User: The target is an HD/PDEase domain-containing protein from the Terrabacteria group.

Target sequence: MSMNDIKLFSKKNMAYDPTGHDYLHAQRVAETATKIYRADYDSKITAEGLYIVEAASYLHDTIDEKITMNMNTRLKEVQALLEKENISTKANNDIWNIIQHMSYSKNIEHHYRLSDEGKCVQDADRIDALGAIGIARAFAYGGHAGQEIYNPRILVMKFKNHDDYRKHKGTTINHFYEKLLKLAGLMNTRTGKEEAQRRTQYMYDFLTEFKIETGAENEA

Starting minibinder: MKELDLWEAADVLDAFKEQLAKGKYAIIERKKNRIYYYFTPNLYLEVWKDWDGDLDFVLYDLDN

In silico complex, binder last:
């Protein structure tokens, strides 16, 4: 079993995305998930477990909006890619379970069970939404989605369900309070939580400076 | 409304593609981070690319 074909597939199909969902994102997720897995599951590590972590990380964003009219073809391409690898049926099924169930939106109302490998990938993906890179990605997405950066007249919303989340029209600054600053509390792993907390503190520092620059610190 | 997994969404999109190819009513509407696939004005698939880059699929049937 080799990661070379998975990486090439990911790189080919994620070459450009102005919102920061590109091959470099997949690479950071793979590296962070592997670090978490080695740190928190050291006594349980197998070659196949490492493969699951890396493969799910590189593949999780390869089904994107640009190919929706050919989505069955893309799904079959991923299936064929994994079937030619020398991995167990259980590992193959786990990679698919991670890809299908790791997203924040799918876990608002339901908490899909993930393997130890899946927990590492989910933590790593959420960690990539935090810290300096997370700030950059949030504003890139917000700009792309047509959201205002900041508007004190738009209130922070608490999402009760998936529909609230998908229909919400807020600001990128509010997104910090609505979701991003809460992610550290949702981490599955000890190492993931520590890194998420570190990155979250950086985001609070950013918000403190933002309030100074915009004059909002006089409202607190 | 019905939230779809990846394989369910793929089947719905194949059905849309077939309807479009037959020259029936089939409208694609692209708005920023969302794509709408209308089988009728009241039956449509919404595809949302969320903050994490994940695709989110919801089928709306306003007549039911």
């Amino acid at each position: 079993m080799s990661m070379n074909d998975i990486k090439l597939f990911s790189k080919k199909n994620m070459a450009y995305d102005p919102t920061g969902h590109d091959y470099l994102h997949a690479q950071r997720v793979a590296e962070t998930a592997t670090k978490i897995y080695r740190a928190d599951y050291d006594s349980k590590i197998t070659a196949e477990g490492l493969y699951i972590v890396e493969a799910a990380s590189y593949l999780h964003d390869t089904i994107d909006e640009k190919i929706t009219m050919n989505m069955n073809t893309r799904l079959k391409e991923v299936q064929a890619l994994l079937e030619k690898e020398n991995i167990s049926t259980k590992a193959n099924n786990d990679i698919w379970n991670i890809i299908q169930h790791m997203s924040y939106s799918k876990n608002i109302e339901h908490h899909y069970r993930l393997s130890d490998e899946g927990k590492c990938v989910q933590d790593a993906d959420r960690i990539d939404a935090l810290g300096a890179i997370g700030i950059a990605r949030a504003f890139a997405y917000g700009g792309h989605a047509g959201q205002e950066i900041y508007n004190p007249r738009i209130l922070v919303m608490k999402f009760k369900n998936h529909d609230d989340y998908r229909k919400h029209k807020g600001t990128t600054i509010n997104h910090f309070y609505e979701k991003l600053l809460k992610l550290a509390g949702l981490m599955n792993t000890r190492t993931g939580k520590e890194e998420a907390q570190r990155r979250t503190q950086y985001m609070y520092d950013f918000l403190t400076e933002f309030k100074i620059e915009t004059g909002a610190e006089n409202e607190a | 409304m019905k939230e779809l997994d990846l394989w369910e969404a793929a089947d719905v999109l194949d059905a849309f593609k077939e309807q479009l190819a037959k020259g029936k009513y089939a409208i694609i509407e692209r708005k920023k981070n969302r794509i709408y696939y209308y089988f009728t004005p009241n039956l449509y698939l919404e595809v949302w690319k969320d903050w994490d880059g994940d695709l989110d699929f919801v089928l709306y049937d306003l007549d039911n």

Advisor: Every structure and change in binding described here is a computed prediction, not a measurement.

User: The first step is E3F+I27T. The binder's loop residue Glu3 hydrogen-bonds to target His162 and lies near target Glu109, while Ile27, on the first strand, has no steady target contact. What happens?

Advisor: Predicted binding is greatly reduced relative to the start. No reliable binding arrangement emerges, so there are no new contacts to interpret, and neither substitution can be blamed alone.

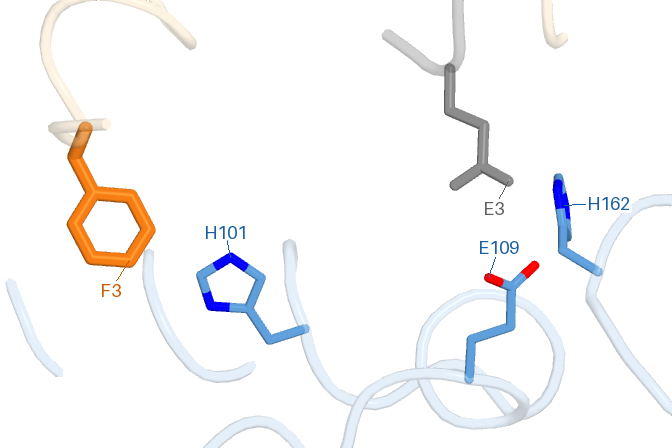
E3F overlaid on the earlier pose, with the old side chain gray, the new one orange, and target His101, Glu109 and His162 blue. Throughout, dashed lines are the polar contacts of just the one model drawn; the text counts only contacts that most of the models share.

User: What about K32G+D54G? Binder Lys32, in a loop, rests against target Ala145 and Gly146. Asp54, on the fourth strand, touches target Ser103 near the acidic Asp61 and Asp125.

Advisor: The pair is predicted to be strongly deleterious, leaving the binder's placement uncertain. Two glycines may loosen this design's backbone.

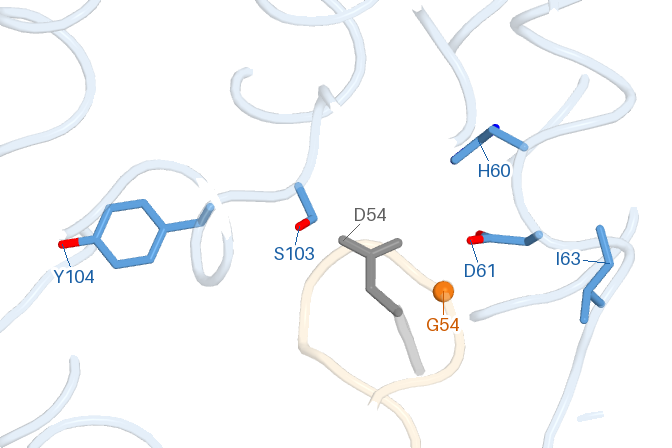
D54G overlaid on the earlier pose, near target Asp61 and Ser103.

User: And E3F+W48F? Besides Glu3, this changes the binder's third-strand Trp48, which hydrogen-bonds to target Tyr141 and contacts Tyr165 and Arg166.

Advisor: It gives a large predicted loss and no dependable pose. Phenylalanine lacks tryptophan's hydrogen-bond donor and some of its surface, which could contribute.

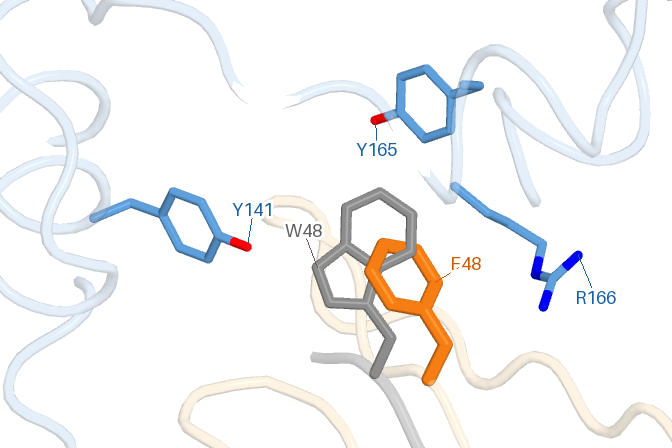
W48F beside target Tyr141, Tyr165 and Arg166.

User: E3F+D54G removes two binder carboxylates that sit near target carboxylates. How does it fare?

Advisor: It is far inferior by the score, with no trustworthy interface. Relieving those likely repulsions is apparently not enough.

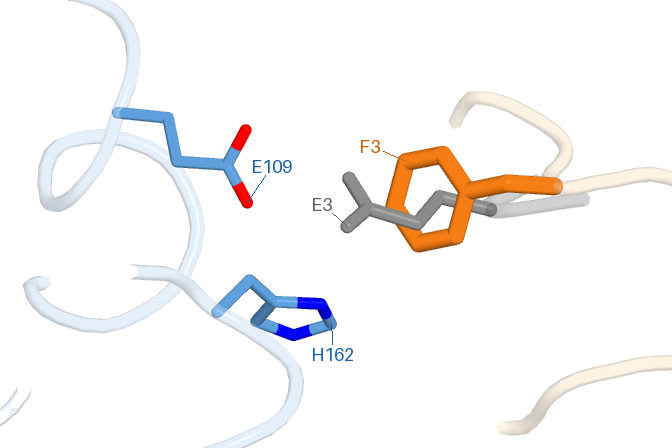
E3F overlaid on the earlier pose, near target Glu109 and His162.

User: Next is D14P+D54N, changing Asp54 and the binder's helical Asp14, which hydrogen-bonds to target Asn72.

Advisor: This is predicted to weaken binding sharply. The contacts are unresolved, but proline lacks a backbone NH and may disrupt the helix.

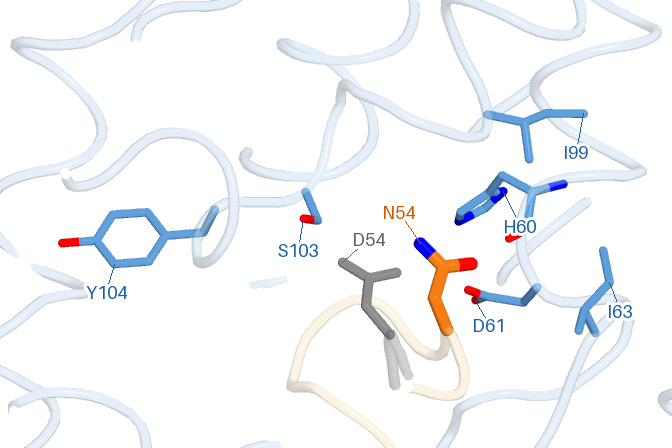
D54N overlaid on the earlier pose, near target Asp61 and Ser103.

User: What does D14A+K32Y do to those contacts with target Asn72, Ala145 and Gly146?

Advisor: Predicted binding is essentially unchanged, so the start remains the running best. Binder Ala14 only grazes Asn72, Tyr32 keeps both of lysine's contacts, and binder Leu6 loses target Leu75. The Asp14 hydrogen bond seems dispensable, unless tyrosine compensates.

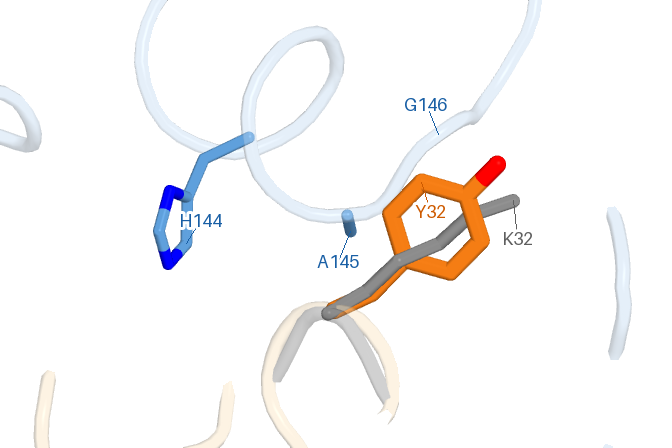
K32Y beside target His144, Ala145 and Gly146.

User: How about D11P+F57Y? The binder's helical Asp11 brushes target Asn72, and its fourth-strand Phe57 lies against target Met71.

Advisor: A large predicted loss follows, without a settled pose. Proline may distort the helix, or the added hydroxyl may suit nonpolar Met71 poorly.

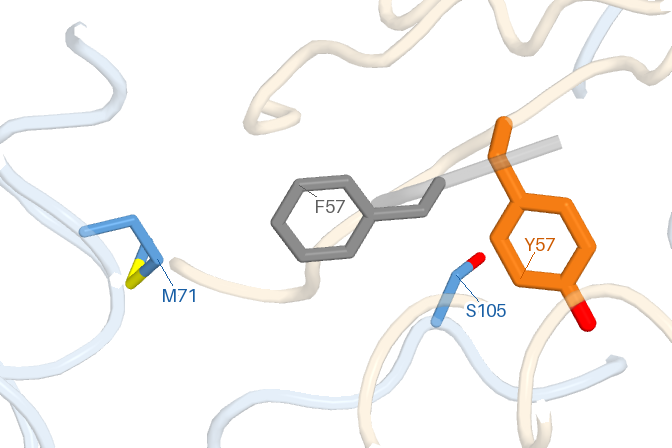
F57Y beside target Met71 and Ser105.

User: D11Y+W51Q changes Asp11 and the binder's loop residue Trp51, which nestles among target residues including Tyr141, Tyr165 and His175. What is the result?

Advisor: Predicted binding falls steeply, and the binder cannot be placed reliably. Glutamine probably cannot replace that broad aromatic packing, though its effect is not isolated.

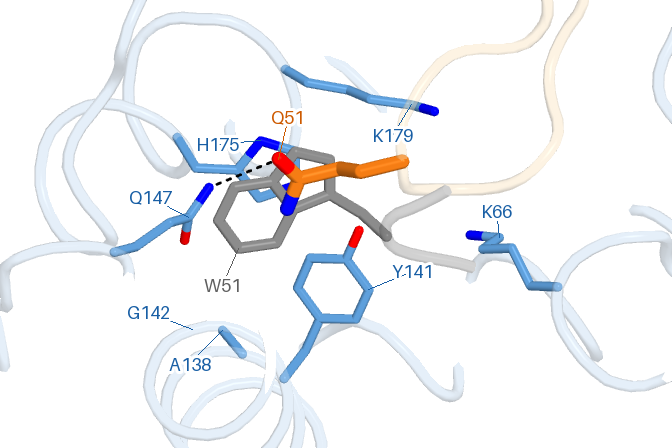
W51Q among target Ala138, Tyr141 and His175.

User: And L4A+K32T? Binder Leu4, in the opening loop, skims target Lys106, while binder Lys32 meets target Ala145 and Gly146.

Advisor: This variant is much inferior by the score. Its pose is uncertain, and the modest original contacts do not explain the loss.

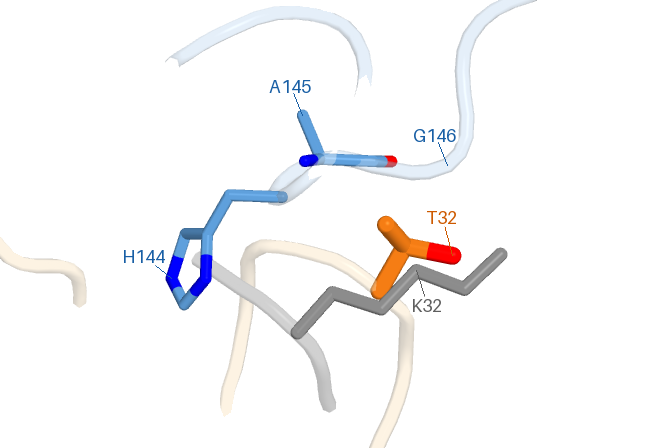
K32T overlaid on the earlier pose, near target Ala145 and Gly146.

User: In D52N+G53P, both binder residues make backbone hydrogen bonds to target His21, where a loop enters the fourth strand. Asp52 also forms a salt bridge with target Lys179. What follows?

Advisor: The step is predicted to be highly deleterious, with no credible pose. Asparagine removes the charge and proline restricts the backbone, so either could upset this turn.

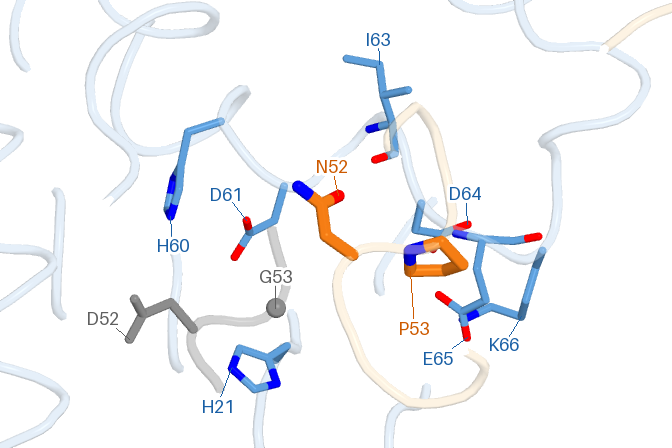
D52N+G53P overlaid on the earlier pose, near target His21, Asp61 and Glu65.

User: What of W7F+D50Y? The binder's helical Trp7 leans on target Leu75, and its third-strand Asp50 lightly touches target Ser105, Tyr141 and Tyr165.

Advisor: They are predicted to weaken binding greatly, and the new contacts are unclear. Phenylalanine may cover Leu75 less well, or tyrosine may crowd its neighbours.

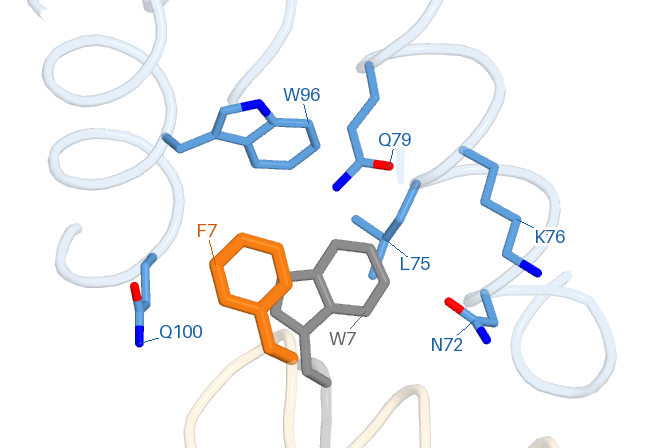
W7F beside target Leu75, Gln79 and Trp96.

User: E3F+L20K replaces binder Glu3, beside target His162 and Glu109, and the binder's helical Leu20, which just reaches target Met69. How does it compare?

Advisor: Predicted binding is improved, making this the running best. Binder Phe3 lies against target His162 and Arg166, while Lys20 has no persistent target contact. Trading charge repulsion for aromatic packing may help, but E3F also appeared in three losing pairs, so its partner matters. Lysine may suit an exposed helix position better than leucine.

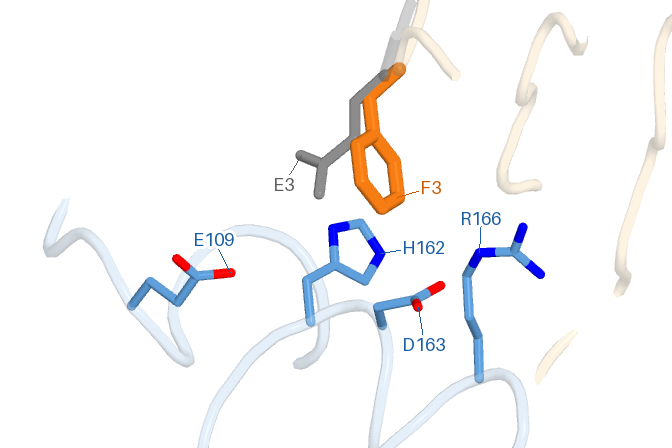
E3F beside target Glu109, His162 and Arg166.

User: With E3F+L20K carried forward, what does K32G+D54G do? Binder Lys32 still touches target Ala145 and Gly146, and binder Asp54 remains near target Asp61, Asp125 and Ser103.

Advisor: Here it is predicted to be beneficial and joins the running best. Binder Gly32 makes a backbone hydrogen bond to target His144, and Gly54 scarcely meets Ser103. Binder Val47 gains contact with target Thr68, although binder Trp48 loses its hydrogen bond to target Tyr141. The new bond and reduced repulsion may help, but this pair was deleterious in the starting design, and the contacts do not explain the reversal.

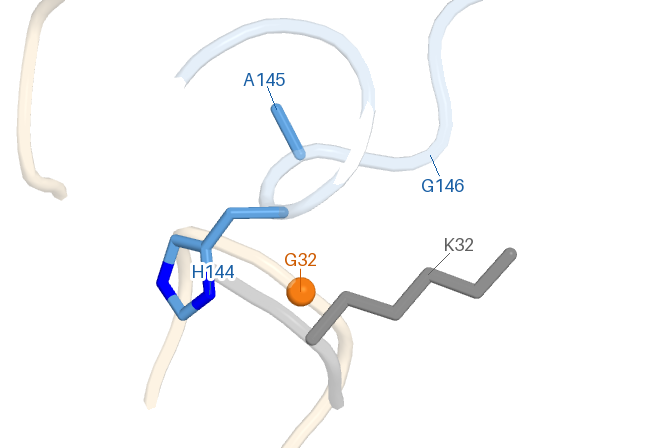
K32G beside target His144, Ala145 and Gly146.

User: On that design, what about M1G+L13R? The binder's terminal Met1 touches target Asp163, and its helical Leu13 sits against target Thr68 and Met71.

Advisor: The predicted loss is large, with no convincing pose. A charged arginine plausibly fits badly where leucine packed, though M1G may contribute.

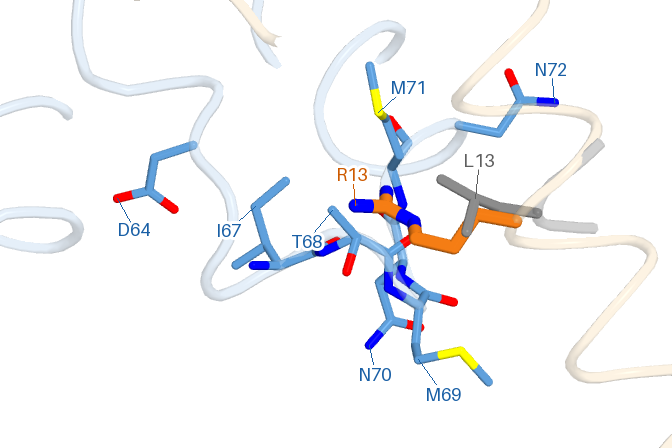
L13R overlaid on the earlier pose, near target Thr68 and Met71.

User: And K17V+D50Y? The binder's helical Lys17 hydrogen-bonds to target Asn70 and the Met69 backbone. Binder Asp50 now hydrogen-bonds to target Tyr165.

Advisor: Predicted binding is severely reduced, and the placement is unreliable. Valine cannot make lysine's side-chain bonds, and both pairs containing D50Y lose, suggesting limited room there.

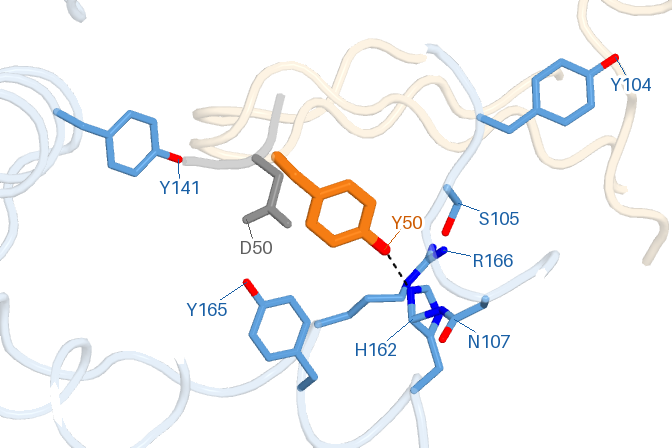
D50Y among target Ser105, Tyr141 and Tyr165.

User: M1Y+K49Y changes Met1 and the binder's third-strand Lys49, which forms salt bridges with target Asp17 and Glu65. What happens?

Advisor: By the score, it is far inferior to the running best. Binder Tyr1 hydrogen-bonds to target Glu109, while Tyr49 still touches Glu65 but loses both salt bridges and a backbone bond to target Tyr141. Binder Phe3 also loses target Arg166. The missing charge pairing is a likely contributor.

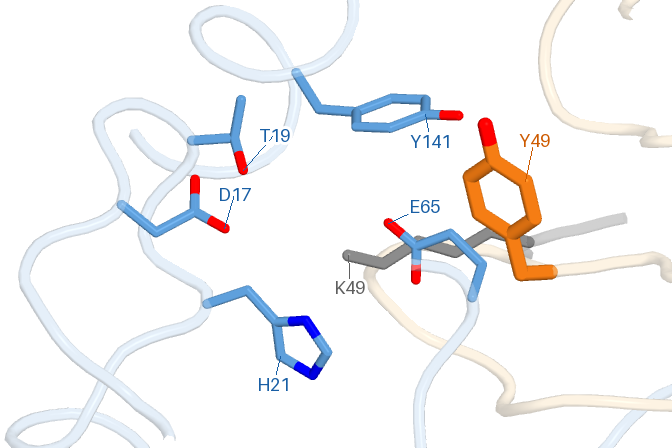
K49Y beside target Asp17, Glu65 and Tyr141.

User: How does A10S+V58R fare? The binder's helical Ala10 fits against target Met71 and Asn72, and its fourth-strand Val58 against target Arg166.

Advisor: It is predicted to weaken binding substantially. The binder shifts: Ser10 grazes target His111, Arg58 finds no steady partner, and binder Met1 and Phe3 lose their packing. Repulsion from Arg166, or a hydroxyl beside Met71, could be responsible.

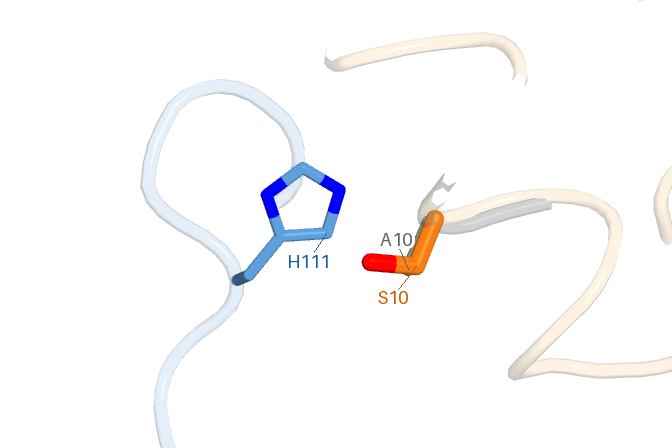
A10S near target His111, with the old binder overlaid on the new pose.

User: Which design is best overall?

Advisor: The one carrying E3F+L20K+K32G+D54G, which has a large predicted gain over the start and a confidently modelled interface.

Final sequence: MKFLDLWEAADVLDAFKEQKAKGKYAIIERKGNRIYYYFTPNLYLEVWKDWDGGLDFVLYDLDN

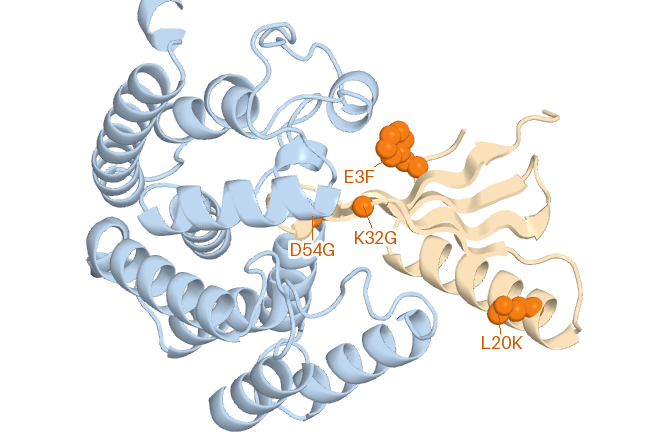
The final complex, with the target pale blue, the binder pale orange and the changed side chains as orange spheres.

User: What does this target want from a binder?

Advisor: The predictions favor nonpolar binder residues at 6, 7, 10, 13 and 57 around target Met71 and Leu75, with binder Lys17 hydrogen-bonding nearby. They favor keeping the binder's large aromatics, Trp48 and Trp51, near target Tyr165 and Tyr141, and its positive Lys49 by target Asp17 and Glu65. The best design also has aromatic Phe3 against target His162 and Arg166, polar Lys20, and glycines at 32 and 54, all favored only in particular combinations.

The predictions discourage proline in the helix or at binder position 53, tyrosine at 49 or 50, and arginine at 13 or 58. Because every step changes two residues, these individual preferences remain inferences.